# Side-chain changes in an antibody Fv against the Microviridae packaging protein

The target is the Microviridae packaging protein: MILCKYTIYDSALEAYHQDYSLENDAIALRQFADMANEETQIAKNPEDYSLWRIGTFETTTGELTPEEPTCIAKAHERCDTIQKNKK

The starting Fv, numbered sequentially along each chain: VH: QVQLVQSGAEVKKPGASVKVSCKASGYRFIFAEINWMRQAPGQGLEWMGWIFVYDYDLKYADKFQGRVTFTLDTSISTAYMELSRLRSDDTAVYYCARMRTGLFEYIDYWGQGTLVTVSS VL: DVVMTQSPLSLPVTLGQPASISCRSSQSLLNSNGNTLLHWYLQKPGQSPQLLIYKVSNRASGVPDRFSGSGSGTDFTLKISRVEAEDVGVYYCMQSLQEPLTFGQGTKLEIK

Predicted starting complex, target first:
């Protein structure tokens, strides 16, 4: 099974959080949305946090494949890749 | 405190359309998943679908596919549900509600409801 | 679709007495993360539904501890240890494991 690898960037620290794996971007986005709406540092300082996909992990082989970081979400605004007229 | 305030009651004729608004406050609307339900008089609750504000992703329940449209106006923190080709059995109270996303997956706050009456 | 079946559909209760409502699903509501996605709502007369219990047994904020939920797999129960006048209304179970989200038919609790 192929999982996607994610991380959260903290621009105040200029550092990425420890990476994690989820099935797809929709799940990752919804977990990030929950954190931005709870009593978290992300909710308190939303301009500092963003969610990125950085690769894939194959659970059968253990293979990790890096990818160019793709913005999935920012905690205070949409990433540039989000289409406003999506239906 | 989370609030969802809906538009007022409407009376429509068969064949018309209705557009119900749902204005959110008390949380970050950009991260909202808004679910829509309806309840016919004296009946139970029926799920109509959802829209996720951040990426505009949406799902319509199969029963309403082709007749329902969900839209957003993020500048005023408002979601809309439009139901077209109305018929008398569409008479119901329509609700918007916030879905907790991620691993929790339950509805925690409901709008006050909007009565839509379809009669000739 | 996951069919949610409640019993009884009508529940007259004397004030101060316990009440119990059953909800059965047509399939297990257990997800791959070990969460059971069964929730309870109360719709008081003339009001919109409000969350009582989420994920079987967790009381929502502000819900009195006389409300409790239990169950697993396909069989779930909502209990009220001592019914008060403010508890009147229609109780719904709801599953969020699969789309479409589905509700039970409702149990109308009233004071006799």
């Amino acid at each position: 099974m192929i999982l996607c690898k994610y991380t959260i960037y903290d621009s105040a620290l200029e550092a990425y959080h420890q990476d994690y794996s989820l099935e797809n971007d929709a799940i990752a986005l919804r977990q990030f949305a929950d954190m931005a709406n709870e009593e978290t540092q992300i909710a308190k300082n939303p301009e500092d946090y963003s969610l990125w996909r950085i690769g894939t992990f194959e659970t059968t082989t253990g293979e990790l494949t890096p990818e160019e970081p793709t913005c999935i979400a920012k905690a205070h605004e949409r990433c540039d890749t989000i289409q406003k007229n999506k239906k | 405190q989370v609030q969802l305030v809906q538009s007022g009651a409407e009376v429509k004729k068969p064949g018309a359309s209705v557009k119900v608004s749902c204005k959110a406050s008390g949380y970050r609307f950009i991260f909202a998943e808004i679910n829509w339900m309806r309840q016919a008089p004296g009946q139970g609750l029926e799920w109509m679908g959802w829209i996720f504000v951040y990426d505009y992703d949406l799902k319509y329940a199969d029963k309403f596919q082709g007749r329902v449209t969900f839209t957003l106006d993020t500048s005023i923190s408002t979601a809309y549900m439009e139901l077209s080709r109305l018929r008398s059995d569409d008479t119901a109270v329509y609700y918007c509600a916030r879905m907790r996303t991620g691993l929790f997956e339950y509805i925690d706050y409901w709008g006050q409801g909007t009565l839509v009456t379809v009669s000739s | 679709d996951v069919v949610m079946t409640q019993s009884p559909l009508s529940l007259p209760v004397t004030l101060g007495q316990p009440a119990s409502i059953s909800c059965r699903s047509s399939q297990s509501l257990l997800n791959s993360n070990g969460n059971t996605l069964l929730h309870w709502y109360l719709q008081k007369p003339g009001q919109s539904p409000q969350l009582l219990i989420y994920k079987v047994s967790n009381r929502a904020s502000g819900v009195p501890d006389r409300f409790s939920g239990s169950g697993s797999g396909t069989d779930f129960t909502l209990k009220i240890s001592r019914v008060e006048a403010e508890d009147v209304g229609v109780y719904y179970c709801m599953q969020s494991l699969q789309e479409p989200l589905t509700f039970g038919q409702g149990t109308k609790l009233e004071i006799k």

All structures and binding changes here are computed predictions, not measurements.

## VH Y to F at position 54

How does this change rate for binding? Harmful, the prediction says.

In CDR-H2, Y54 lies against target L29, A73, E77, R78 and I82, and its hydroxyl hydrogen-bonds to the target backbone at K74, E77 and C79. The variant cannot be placed confidently, but F lacks only that hydroxyl, so those bonds probably matter.

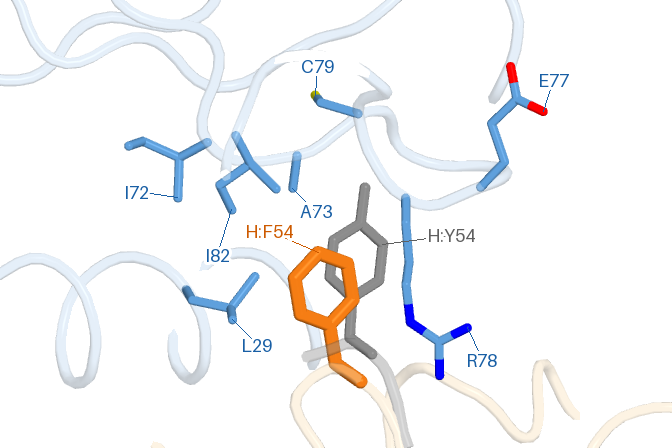
VH Y (gray) to F (orange) at position 54, with target residues including L29, E77 and C79 in blue. Throughout, dashed lines are the polar contacts of just the one model drawn; some don't hold up in repeat predictions, and the text doesn't count them.

## VH Y to H at position 54, T to P at 101 and L to I at 103

Do these changes favour binding or disfavour it? They are predicted to disfavour it strongly.

Besides Y54, this step replaces two CDR-H3 residues: T101, which hydrogen-bonds to target R30 and D34, and L103, which grazes target Q31 and D34. H is shorter than Y, and P cannot donate a backbone hydrogen bond. Either could hurt, but no reliable structure emerges and no single change can be blamed.

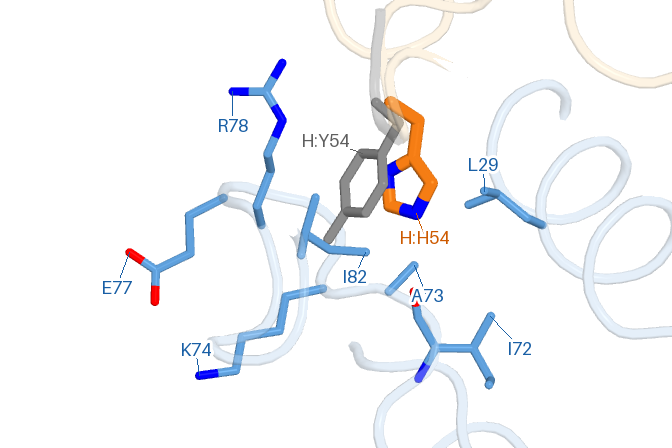
VH Y to H at position 54, overlaid on the baseline pose near target L29, K74 and E77.

## VH Y to D at position 56

Is this good or bad for binding? Bad, by prediction.

Y56 in CDR-H2 hydrogen-bonds to target R78 and rests against R78, I82, Q83 and K84. An acid might seem suited to the basic residues here, yet the variant's placement is uncertain. Charge apparently cannot replace the ring's broad surface.

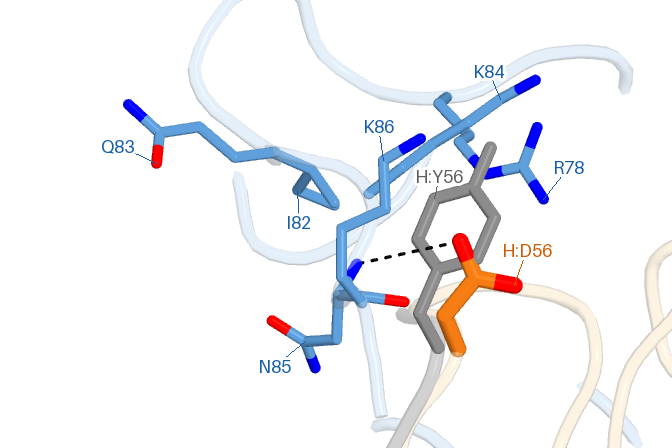
VH Y to D at position 56, beside target R78, I82 and K84.

## VH Y to A at position 56

Should this variant bind worse than the baseline? Yes, it is expected to.

A methyl group is unlikely to span target R78 through K84, and again no dependable complex emerges. Since neutral A loses as D does, the missing tyrosine side chain is the simplest explanation for both.

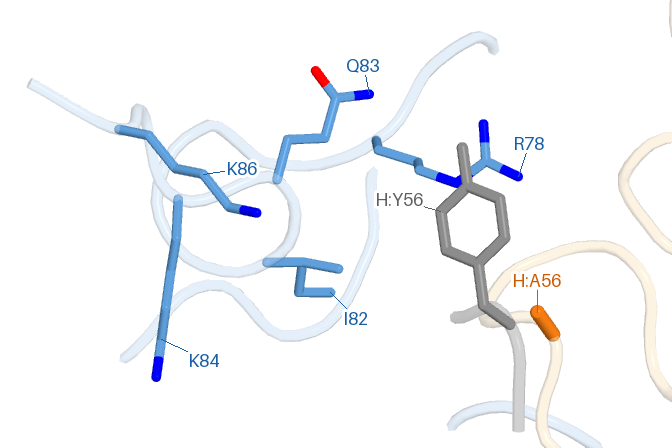
VH Y to A at position 56, beside target R78, I82 and Q83.

## VH R to Y at position 28

Is binding weaker or stronger with this change? Weaker, as modelled.

R28 in CDR-H1 hydrogen-bonds to the target backbone at A36 and A43 and touches P46, while its own backbone bonds to target N37. A rigid ring may fit here less well than a flexible donor, though its contacts are unresolved.

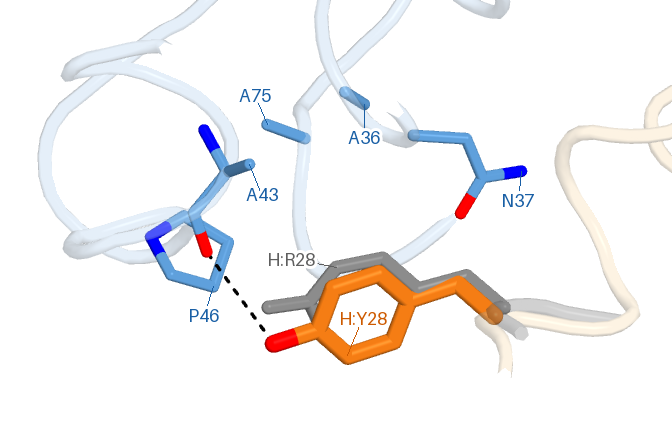
VH R to Y at position 28, near target A36, A43 and P46.

## VH F to Y at position 31

Does this change leave affinity intact? No, predicted affinity drops.

F31 in CDR-H1 occupies a nonpolar patch formed by target F32, A33, A36 and A75. The variant has no trustworthy pose, but an added hydroxyl could crowd the patch or be buried without a partner.

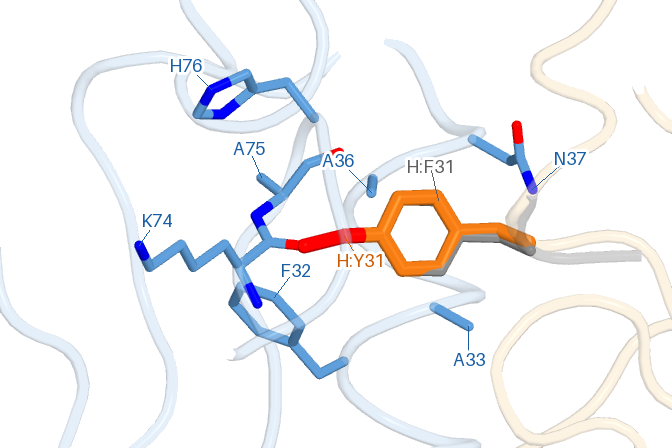
VH F to Y at position 31, near target F32, A36 and A75.

## VH L to F at position 103

How does this change rate for binding? Beneficial, according to the prediction.

L103 only brushes target Q31 and D34. F103 settles against both and adds a hydrogen bond from its backbone to D34, suggesting that the larger ring fills space L leaves open. This variant becomes the baseline.

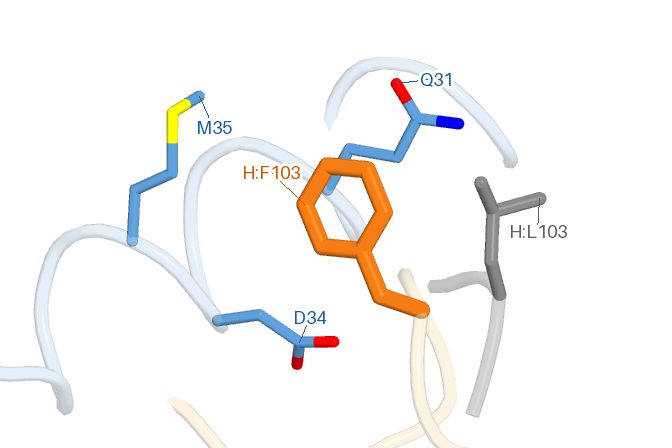
VH L to F at position 103, beside target Q31, D34 and M35.

## VH I to L at position 30

Does this change favour binding or disfavour it? It favours binding in the model.

In the baseline, I30 of CDR-H1 scarcely reaches target R78. L30 lies against both E77 and R78, and VH T74 gains a hydrogen bond to R78. Moving the branch outward probably helps the side chain meet the carbon stems of these charged residues. L30 is carried forward.

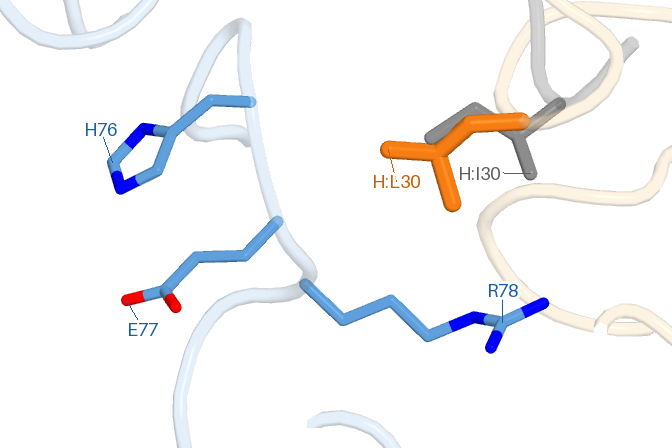
VH I to L at position 30, beside target H76, E77 and R78.

## VH F to G at position 104

Good or bad for binding? The computed answer is bad.

F104 in CDR-H3 covers target D34 and E38, whereas G makes no lasting contact. VH R100 and G102 gain polar contacts with D34, but VH T74 loses its bond to target R78. Lost packing and a looser loop plausibly outweigh the gains.

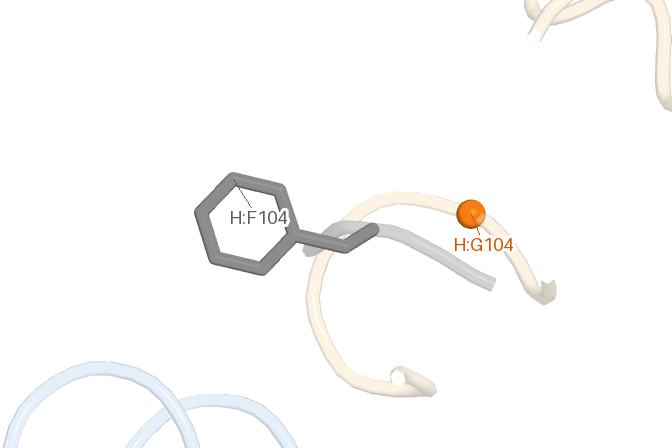
VH F to G at position 104, with the baseline overlaid on the new pose and no target residue near enough to draw.

## VH L to I at position 30, R to F at 100 and F to G at 103

Should this variant bind worse than the baseline? Yes, it is predicted to bind far worse.

The changes undo the gain at VH position 30, strip the ring from 103 and remove the charge that pairs R100 with target E38. All could contribute, and the variant has no convincing placement to help separate them.

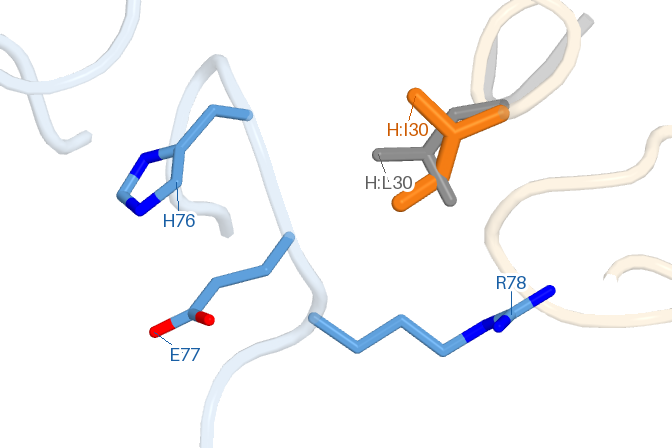
VH L to I at position 30, near target H76, E77 and R78.

## VH R to T at position 28, F to L at 31 and F to H at 52

Weaker or stronger? Much weaker, by prediction.

T lacks R28's reach toward target A43, and L reshapes the contact with the nonpolar patch. H puts a polar ring where F52 of CDR-H2 meets target L29, R30 and A33. The new contacts are uncertain, and this step isolates none of the changes.

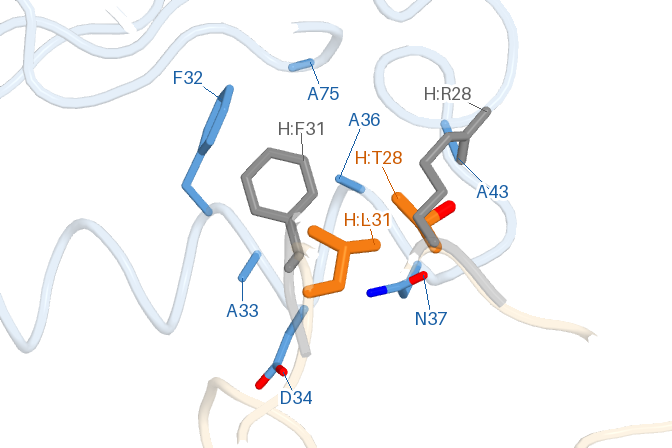
VH F to L at position 31 and R to T at 28, overlaid on the baseline pose near target F32, A36 and A43.

## VH F to L at position 52

Is affinity left intact? No, modelled affinity falls sharply.

F52 lies along the target helix at L29, R30 and A33. L is also hydrophobic but yields no reliable pose, suggesting that this surface needs the ring's size and flatness.

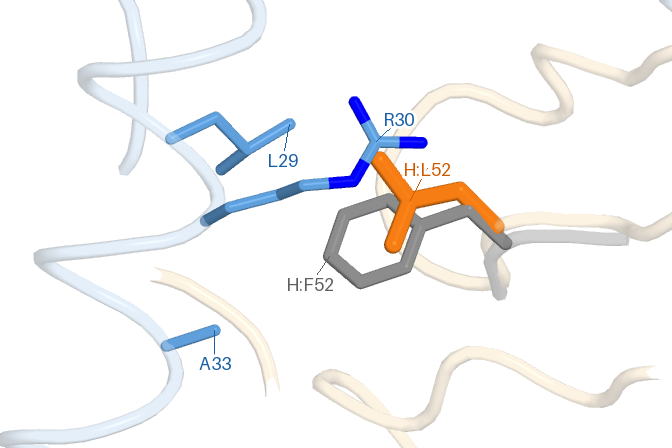
VH F to L at position 52, beside target L29, R30 and A33.

## VH R to K at position 28

How does this change rate for binding? Most likely neutral, as computed.

K keeps the hydrogen bonds to target A36, A43 and N37 but loses R's packing against A43 and P46, which therefore seems to add little. The baseline retains R.

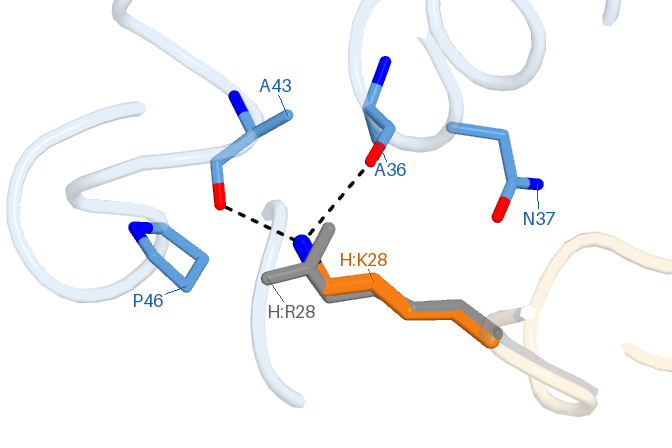
VH R to K at position 28, near target A36, N37, A43 and P46.

## VH R to N at position 28, F to L at 31 and T to S at 101

Do these changes favour binding or disfavour it? They are predicted to favour it strongly.

N28 still bonds to target N37 but trades the backbone of A36 and A43 for that of A75. L31 keeps F31's packing partners and adds a bond from its backbone to N37. S101 only skims target R30 and D34, where T101 leans on R30. Meanwhile, VH R100 gains packing, a hydrogen bond and a salt bridge with target D34, although VH T74 releases target R78.

Smaller side chains may let the loops seat better, but credit belongs to the set: L31 also appears in a losing combination. All three changes enter the baseline.

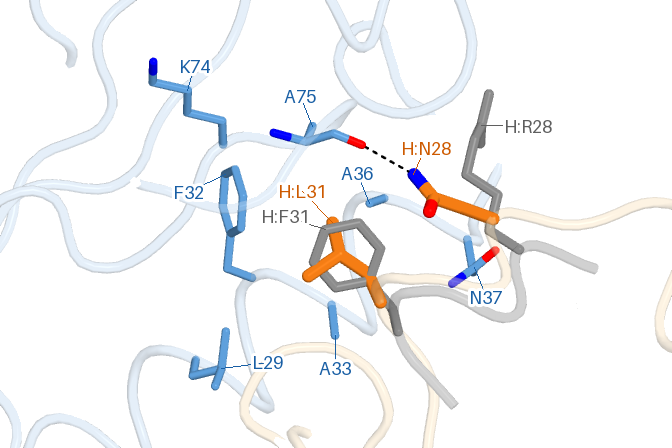
VH F to L at position 31 and R to N at 28, near target F32, N37 and A75.

## VH V to T at position 53, R to W at 100 and F to L at 103

Good or bad for binding? Very bad, the model predicts.

W cannot reproduce R100's salt bridges to target D34 and E38, and L gives up the ring against Q31 and D34. V53 bonds to target R78 through its backbone, which T could also do. The CDR-H3 changes look likelier causes, but neither is isolated here and the pose is uncertain.

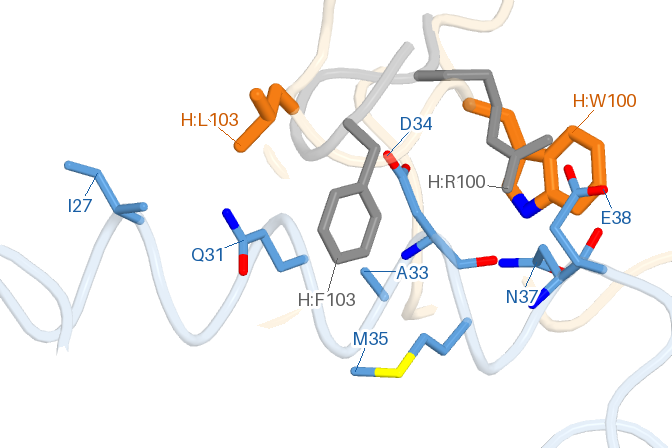
VH R to W at position 100 and F to L at 103, overlaid on the baseline pose near target Q31, D34 and E38.

## VH L to I at position 31

Should this variant bind worse than the baseline? Yes, far worse in the prediction.

I31 retains target A33, A36, N37 and A75 but loses F32. Elsewhere, VH D55 leaves target L29, and VH Y56 and R100 lose hydrogen bonds, despite new CDR-H3 contacts with target D34 and E38. Branching nearer the backbone may prevent a deep fit and shift neighbouring loops.

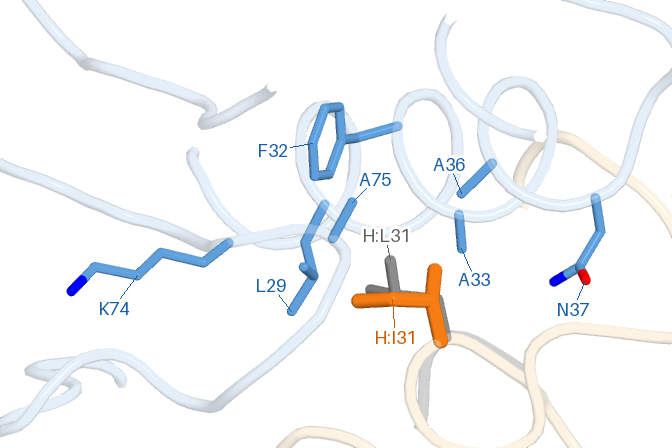
VH L to I at position 31, near target F32, A33, A36 and A75.

## VH L to R at position 30

Weaker or stronger? Binding is expected to be much weaker.

The new R touches target H76 instead of E77 and R78, perhaps repelled by R78. VH Y54, D55 and Y56 each lose a contact, and new polar links from VH E33 and S101 to target R30 apparently do not compensate.

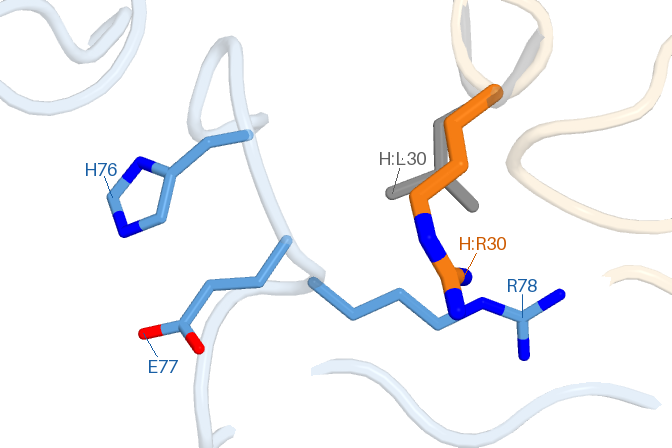
VH L to R at position 30, beside target H76, E77 and R78.

## The design with VH N28, L30, L31, S101 and F103

The best design overall, predicted to bind far better than the start, is: VH: QVQLVQSGAEVKKPGASVKVSCKASGYNFLLAEINWMRQAPGQGLEWMGWIFVYDYDLKYADKFQGRVTFTLDTSISTAYMELSRLRSDDTAVYYCARMRSGFFEYIDYWGQGTLVTVSS VL: DVVMTQSPLSLPVTLGQPASISCRSSQSLLNSNGNTLLHWYLQKPGQSPQLLIYKVSNRASGVPDRFSGSGSGTDFTLKISRVEAEDVGVYYCMQSLQEPLTFGQGTKLEIK

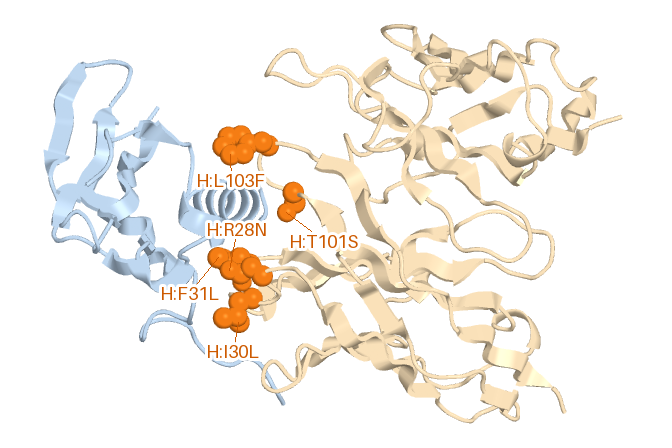
The final complex, with the target pale blue, the binder pale orange and side chains that differ from the start as orange spheres.

VH carries the confidently modelled interface, with no contacts from VL. In CDR-H2, the predictions favour aromatics: F52 against the target helix, Y54 with its hydroxyl on the target backbone, and Y56 beside target R78. Nearby, acidic VH D55 and D57 pair with target R30.

In CDR-H1, they favour L30 against target E77 and R78, and L31 reaching target F32, the latter in combination with VH N28 and S101. In CDR-H3, they favour positive R100 facing target D34 and E38, with F103 and F104 packing alongside.

They disfavour replacing the CDR-H2 aromatics, shrinking VH 103 or 104, I at 30 or 31, R at 30, and Y at 28 or 31. Removing R100's charge also looks risky, though it is tested only alongside other changes.